# A minibinder against a DinB-like domain-containing protein

Target, a DinB-like domain-containing protein from the Terrabacteria group: MDALVTSLTQVLDLLHDDILAAVDPLKDEEVNWVHPPLSNTIGILLRHIAASERYWIGEVAGGRVMHRVRSTEFGRERLSKAPLVDDLRHAHTEVREVVQKLTGADLMAEIEVDLRGSRRRATRAWVVMYSMQHTGYHLGQIQLFKKMATSR

Starting binder, 81 residues: GYTDEEIIDALEEYLAEAYGFDEDETALLRAQLEMAFDYGADLSADEREDVIENPSNHLSLLFYDPDGDDDDFFLFGVPAQ

Modelled complex:
Amino acid sequence: MDALVTSLTQVLDLLHDDILAAVDPLKDEEVNWVHPPLSNTIGILLRHIAASERYWIGEVAGGRVMHRVRSTEFGRERLSKAPLVDDLRHAHTEVREVVQKLTGADLMAEIEVDLRGSRRRATRAWVVMYSMQHTGYHLGQIQLFKKMATSR
Amino acid sequence: GYTDEEIIDALEEYLAEAYGFDEDETALLRAQLEMAFDYGADLSADEREDVIENPSNHLSLLFYDPDGDDDDFFLFGVPAQ
């Protein structure tokens, strides 16, 4: 049981380290770069990841109230990298703490989740892994946008 | 109609040419598109034909977010298709 919590924590830490490494060399201009005609940016993805992890790990798996409003994650204003990175670091700390407070029994317990408008039952372990997979998917998007923003 | 694999091949070819992706970056691009379909992204037969003809119109697959179920959140800034 402790090994599962340790492993989930290690993967969460690796994902966050990789995100920070990917964005470390970027300037605010590149964080706000948009591929026409799209409007999503690396900055929006960073904000979305923080909010999504707080929701799935913090609230769904951990029972904390996060007051997520998904639409605010995709606002079109220009964003500053430093506050985004700071917020992501705070989100990482918060969700890491939630994972480390779960027991093996907590992780094996099934809960009801609402995924894309469909209710289903899933273990807390599944919810944490879903969130980490989602973060990894968006890390891949960040890396592709970084390539496009720096190669034009 | 065109399969998911054929759609991925067309988008990969377009994006790699447009941005000069190396082998590792092309592999990442392909994996990202495969994951988008695995996470529930889908295209009609007409949309699939349009990807082949006009791949630049379908870059919204790179922004696919399985976390949301509202089209506005998946397609921010993408022209309506």
């Amino acid at each position: 049981m402790d090994a599962l919590v340790t492993s989930l924590t290690q993967v969460l830490d690796l994902l966050h380290d990789d995100i920070l490494a990917a964005v470390d060399p970027l300037k605010d201009e590149e964080v706000n770069w948009v591929h026409p005609p799209l409007s999503n940016t690396i900055g929006i993805l960073l904000r979305h990841i923080a909010a999504s992890e707080r929701y799935w790990i913090g609230e769904v798996a951990g029972g904390r109230v996060m007051h997520r409003v998904r639409s605010t994650e995709f606002g079109r204003e220009r964003l500053s990298k430093a506050p985004l990175v700071d917020d992501l670091r705070h989100a990482h700390t918060e969700v890491r703490e939630v994972v480390q407070k779960l027991t093996g029994a907590d992780l094996m317990a099934e809960i009801e989740v609402d995924l894309r408008g469909s209710r289903r039952r899933a273990t807390r372990a599944w919810v944490v892994m879903y969130s980490m997979q989602h973060t990894g998917y968006h890390l891949g998007q960040i890396q592709l946008f970084k390539k496009m923003a720096t190669s034009r | 109609g065109y399969t998911d694999e054929e759609i991925i091949d067309a988008l990969e070819e377009y994006l790699a040419e447009a941005y000069g992706f190396d082998e590792d970056e092309t592999a990442l691009l392909r994996a990202q598109l495969e994951m988008a379909f695995d996470y529930g992204a889908d295209l009609s037969a007409d949309e699939r034909e349009d990807v082949i003809e006009n791949p630049s119109n379908h870059l919204s697959l790179l922004f696919y977010d399985p976390d949301g179920d509202d089209d506005d959140f998946f397609l921010f800034g993408v022209p309506a298709q």

The site included a helical face of the target running from Tyr130 to Ser151, a loop around His35, and a polar patch containing His48, Ser52, Trp56, Arg68 and Arg70. All structures and binding effects here were computed, and none was tested experimentally. Each variant made one swap in the parent, meaning the best design up to that point.

## Helix 2 and the acidic loop

L29H replaced a leucine in binder helix 2 that rested against target Leu144. Versus the parent, it was predicted to bind far worse. No reliable bound arrangement emerged, so its contacts could not be read. A polar, flat imidazole was probably a poor substitute for leucine at this nonpolar contact.

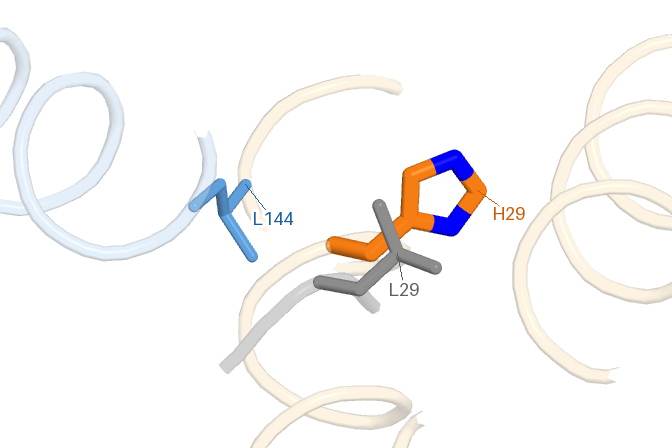
L29H beside target Leu144, with the old side chain gray, the new one orange and target residues blue. Throughout, dashed lines are the polar contacts of just the one model drawn; the text counts only contacts that most of the models share.

D67L changed a binder loop aspartate that hydrogen-bonded to target Ser52 and Trp56, lay against Trp56 and His134, and formed a salt bridge with Arg68. Predicted binding strength seemed level with the parent's. Leucine gave up the polar bonds and settled against target Tyr130 and His134. Nonpolar contact may have offset the loss, especially as aspartate pays a price for shedding water.

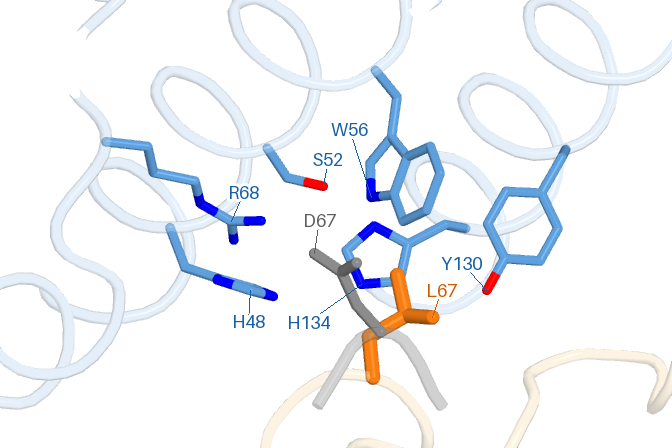
D67L among target Ser52, Trp56, Arg68, Tyr130 and His134.

## Helix 4

L61Y enlarged a leucine in binder helix 4 that only grazed target Tyr137. The model put the variant near parity in affinity with the parent. Tyrosine made the same marginal contact, while binder Leu28 lost touch with target Gln143 and binder Tyr39 with target Tyr137. The larger ring apparently found nothing useful to reach.

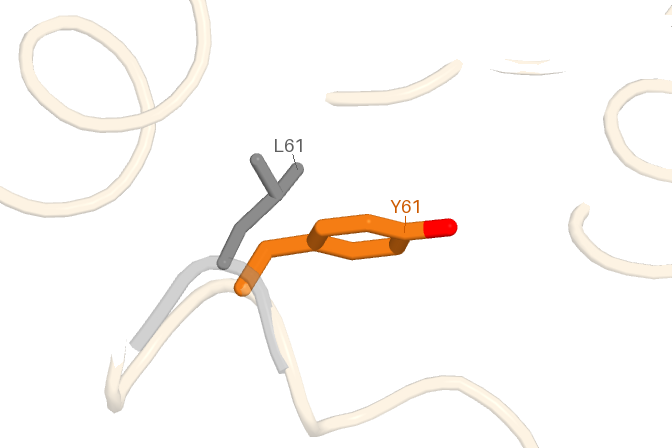
L61Y, with no target residue near enough to draw.

L59Y altered a binder leucine in the same helix that leaned on target His35. In the prediction, the binder appeared to hold the target about as tightly. Tyrosine kept that contact and added a hydrogen bond to His35, but the backbone bond from binder Gly20 to target Lys147 disappeared. The gain and loss may have cancelled.

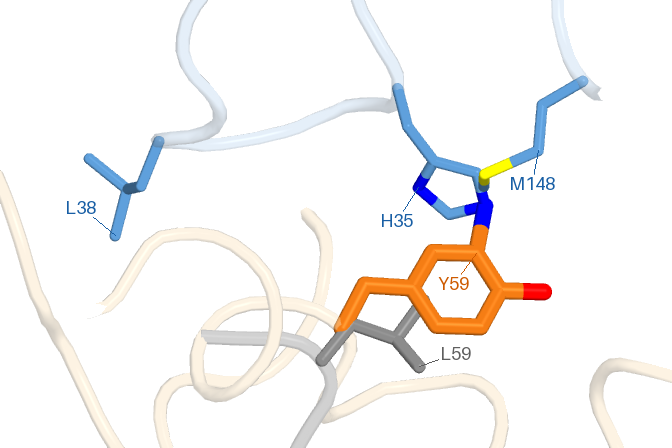
L59Y near target His35, Leu38 and Met148.

L61A trimmed binder Leu61, removing the side chain that brushed target Tyr137. Computationally, it was a probable wash. Alanine made no lasting target contact, the pose shifted, and binder Tyr64 lost its backbone bond to target Gln141. With both larger and smaller residues tolerated, this side chain seemed to contribute little.

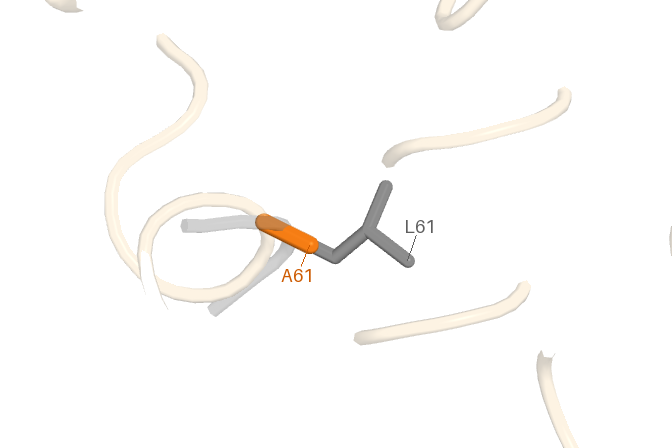
L61A, with no target residue within drawing range.

## Around target Leu144 and Met148

F21Q replaced a binder loop phenylalanine that lay across target Leu144, Lys147 and Met148. Against the parent, it was expected to bind much worse. The model could not place the binder with confidence. Leucine, methionine and the hydrocarbon stem of lysine make a greasy surface, which a broad ring probably covered far better than a polar amide could.

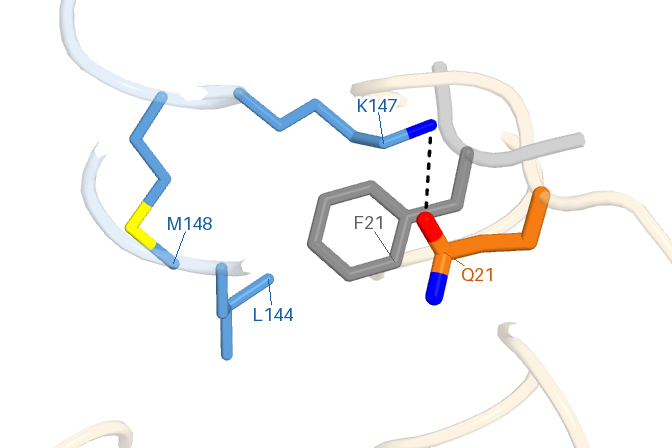
F21Q beside target Leu144, Lys147 and Met148.

Q32K changed a glutamine in binder helix 2 that hydrogen-bonded to the backbone of target Tyr137 and nestled against Tyr137, Gly140 and Leu144. Modelled binding strength seemed lower than the parent's. Lysine retained all of these and also touched target Gln141, so the contacts alone did not explain the drop. Confining a charge in this tight spot may have been costly.

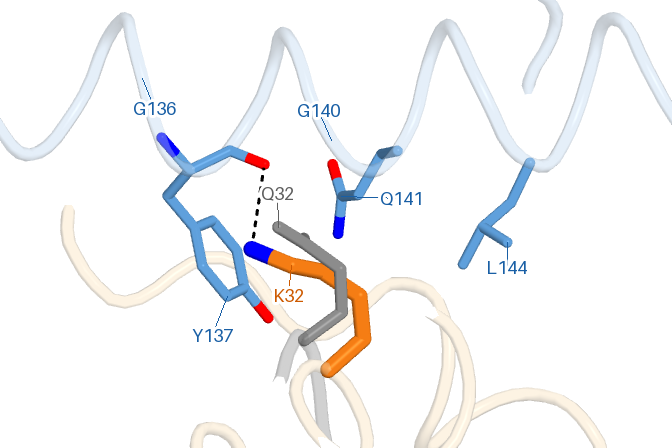
Q32K against target Tyr137, Gly140, Gln141 and Leu144.

Q32L made the same binder glutamine nonpolar, removing the amide that bonded to target Tyr137's backbone. The prediction was a loss in affinity relative to the parent. Leucine touched target Tyr137, Gly140, Gln141 and Leu144, and binder Leu28 reached target Gly140, but the hydrogen bond was gone. Together, the two swaps suggested that this position suited a side chain that was both neutral and able to bond to the backbone.

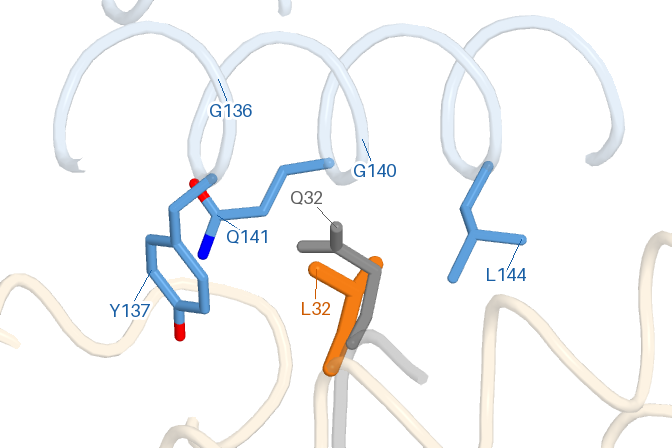
Q32L against target Tyr137, Gly140, Gln141 and Leu144.

Y19A removed a tyrosine ring in binder helix 1 that hydrogen-bonded to target His35 and contacted His35, Met148 and Arg152. The binder appeared, by computation, to hold the target less tightly. Its placement became uncertain. Alanine was presumably too short to bridge the target's loop and helix as tyrosine had.

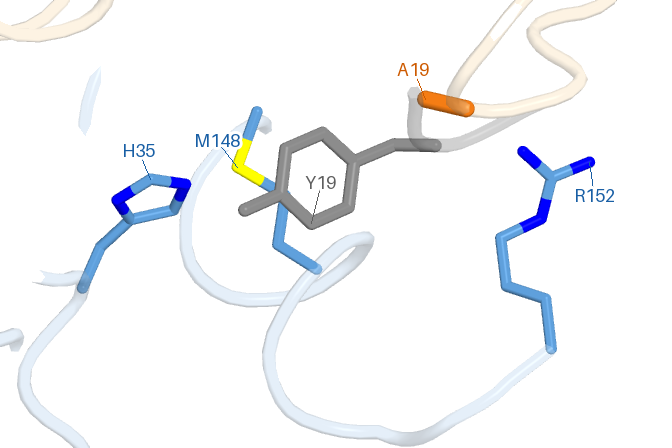
Y19A near target His35, Met148 and Arg152.

## The polar patch and target Tyr137

D67E lengthened binder Asp67, the partner of target Ser52, Trp56, Arg68 and His134, by one methylene. The predicted effect was a large improvement. Glutamate kept the old interactions and added a hydrogen bond to target His134 and a salt bridge with target Arg70. The extra reach likely let the carboxylate engage the patch more fully, which would explain why aspartate had done no better than leucine. This variant became the parent.

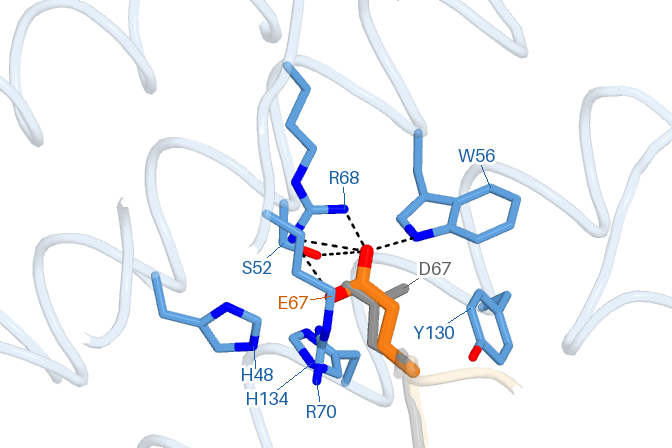
D67E among target Ser52, Trp56, Arg68, Arg70 and His134.

M35I replaced a methionine in binder helix 2 that lay on target Tyr137. Compared with the new parent, it was computed to bind worse. Isoleucine still touched Tyr137, leaving no obvious explanation in the contacts. A stiff side chain branched next to the backbone may have fitted the ring, or its own helix, less well than flexible methionine.

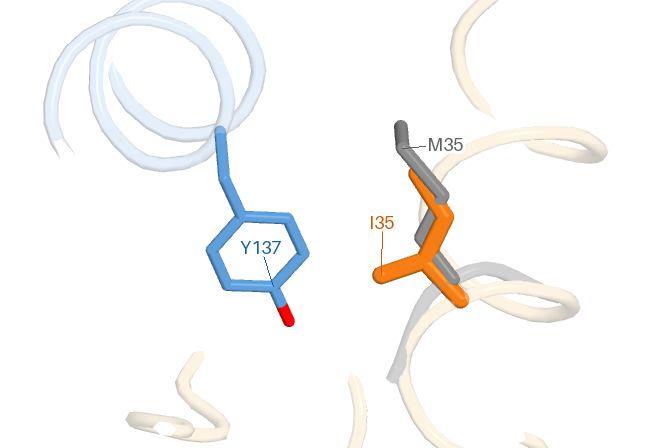
M35I beside target Tyr137.

F76Q changed a binder loop phenylalanine that touched target Asn40 and Phe74. Predicted binding strength seemed higher than the parent's. Glutamine had no persistent target contact, while distant binder Tyr19 picked up target Trp33. The cause was unclear, though removing the ring may have let the binder seat more comfortably. The swap was carried forward with D67E.

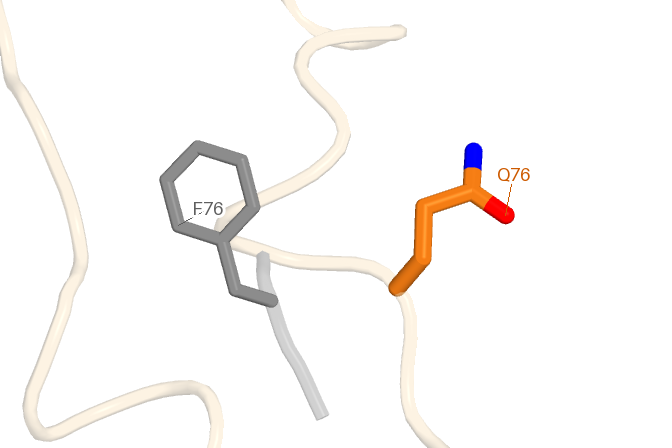
F76Q, with the old binder overlaid on the new pose and no target residue near enough to draw.

P66E replaced a binder loop proline that rested on target His134 and Tyr137 and bonded through its backbone to target Arg116. The model indicated a large loss in affinity. Glutamate instead hydrogen-bonded to target Tyr130, and the pose moved. Binder Tyr64 and Gly68 also lost their bonds to Arg116, and binder Tyr19 left target Trp33. Proline's rigidity had probably held the loop in a shape that positioned its neighbours.

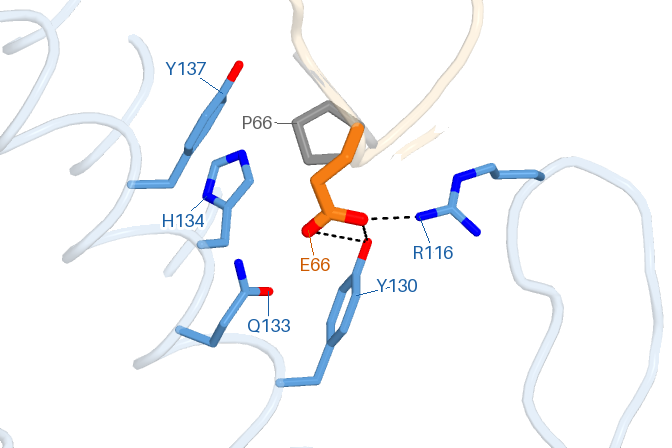
P66E near target Arg116, Tyr130, His134 and Tyr137.

## The nonpolar face and surrounding loops

L29I exchanged binder Leu29, which contacted target Leu144, for its isomer. The binder was predicted to hold the target far less tightly. Isoleucine still met Leu144, but binder Tyr19, Gly20 and Leu62 lost contacts with target Trp33, Lys147 and Met148, respectively. Since histidine had also fared badly, the position seemed to need leucine's particular shape, perhaps to keep the surrounding binder residues aligned.

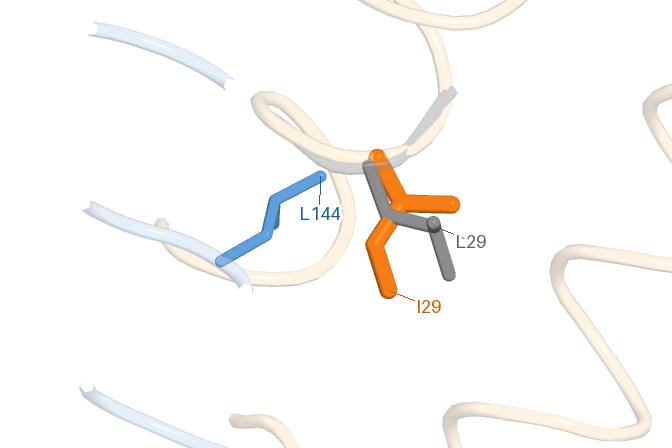
L29I beside target Leu144.

D69E extended a binder loop aspartate that had only slight contact with target Arg116. The calculation suggested a wash. Glutamate lay along Arg116 and hydrogen-bonded to the backbone of target Gly117, but also approached target Asp114. Repulsion between the acids may have offset the new contacts, and the parent was retained.

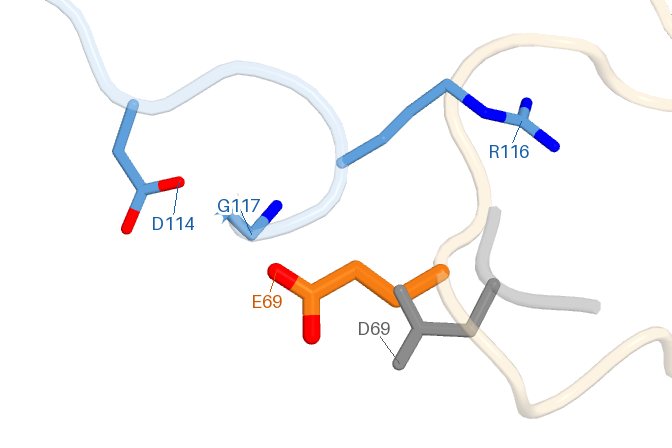
D69E near target Asp114, Arg116 and Gly117.

L62R changed a leucine in binder helix 4 that sat against target Phe145 and Met148, with its backbone bonded to target Gln141. Versus the parent, it was modelled to bind far worse. Arginine lost those interactions and touched target Leu38 instead. Despite some new contacts elsewhere, binder Phe63 also left Phe145 and binder Tyr64 lost its bond to Gln141. A long, charged side chain probably could not occupy this nonpolar spot without displacing its neighbours.

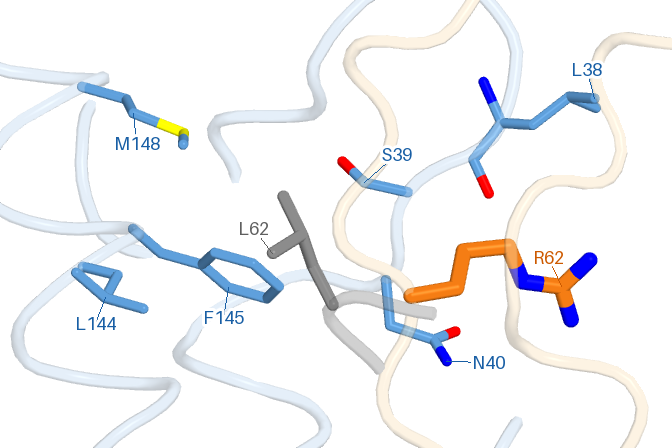
L62R among target Leu38, Leu144, Phe145 and Met148.

N57F replaced a binder loop asparagine that had no consistent contact with the target. Computed binding strength seemed higher than the parent's. Phenylalanine lay against target Pro37. Aromatic rings pair well with proline, so the swap likely added useful surface without sacrificing an existing contact. It joined D67E and F76Q in the parent.

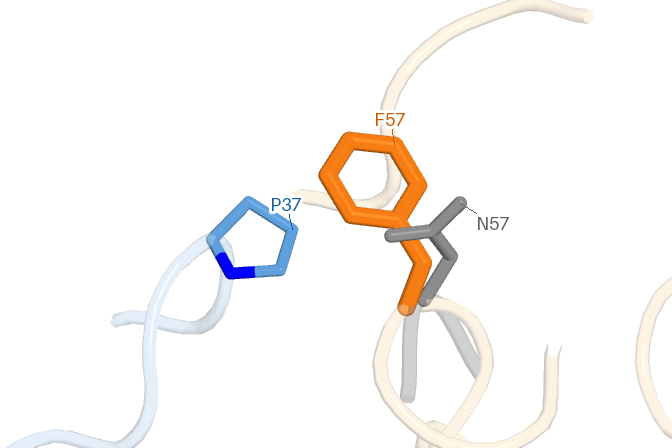
N57F beside target Pro37.

E67R reversed the charge of binder Glu67, which bonded to target Ser52, Trp56 and His134 and paired with Arg68 and Arg70. A loss in affinity was predicted. Arginine still touched His134, but bonded to target Gln133 and the backbone of target Tyr130, forfeiting the salt bridges. Binder Leu59 and Phe63 also lost contact with target Leu38. The positively charged patch probably disfavored another cation, and the parent stood.

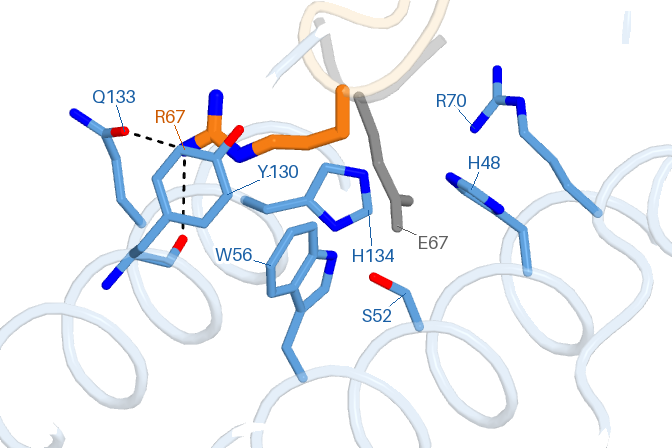
E67R among target Ser52, Trp56, Arg70, Tyr130, Gln133 and His134.

## The design and the target's preferences

The best design combined D67E, F76Q and N57F. It had a confidently modelled interface and was predicted to bind far better than the start.

Final binder: GYTDEEIIDALEEYLAEAYGFDEDETALLRAQLEMAFDYGADLSADEREDVIENPSFHLSLLFYDPEGDDDDFFLQGVPAQ

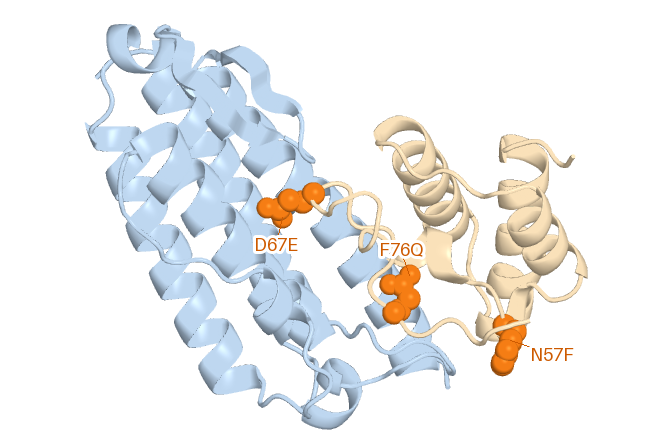
The final complex, with the target pale blue, the binder pale orange and side chains changed from the start shown as orange spheres.

The predictions favored nonpolar cover over target Leu144, Phe145 and Met148, supplied by binder Phe21, Leu29 and Leu62, with binder Tyr19 bridging to target His35. Polar or charged replacements at 21, 29 and 62 were heavily penalized, as was even isoleucine at 29, and alanine at 19 also cost predicted affinity. Near target Tyr137, the models preferred a neutral, hydrogen-bonding glutamine at binder position 32, methionine over isoleucine at 35, and proline over glutamate at 66.

At the target's polar patch, the predictions favored glutamate at binder position 67, long enough to reach both Arg68 and Arg70, over a shorter acid or a positive charge. At the edges, they favored an aromatic ring at binder position 57 against target Pro37, and glutamine over phenylalanine at 76. Binder positions 59, 61 and 69 tolerated the swaps tried but offered no predicted gain.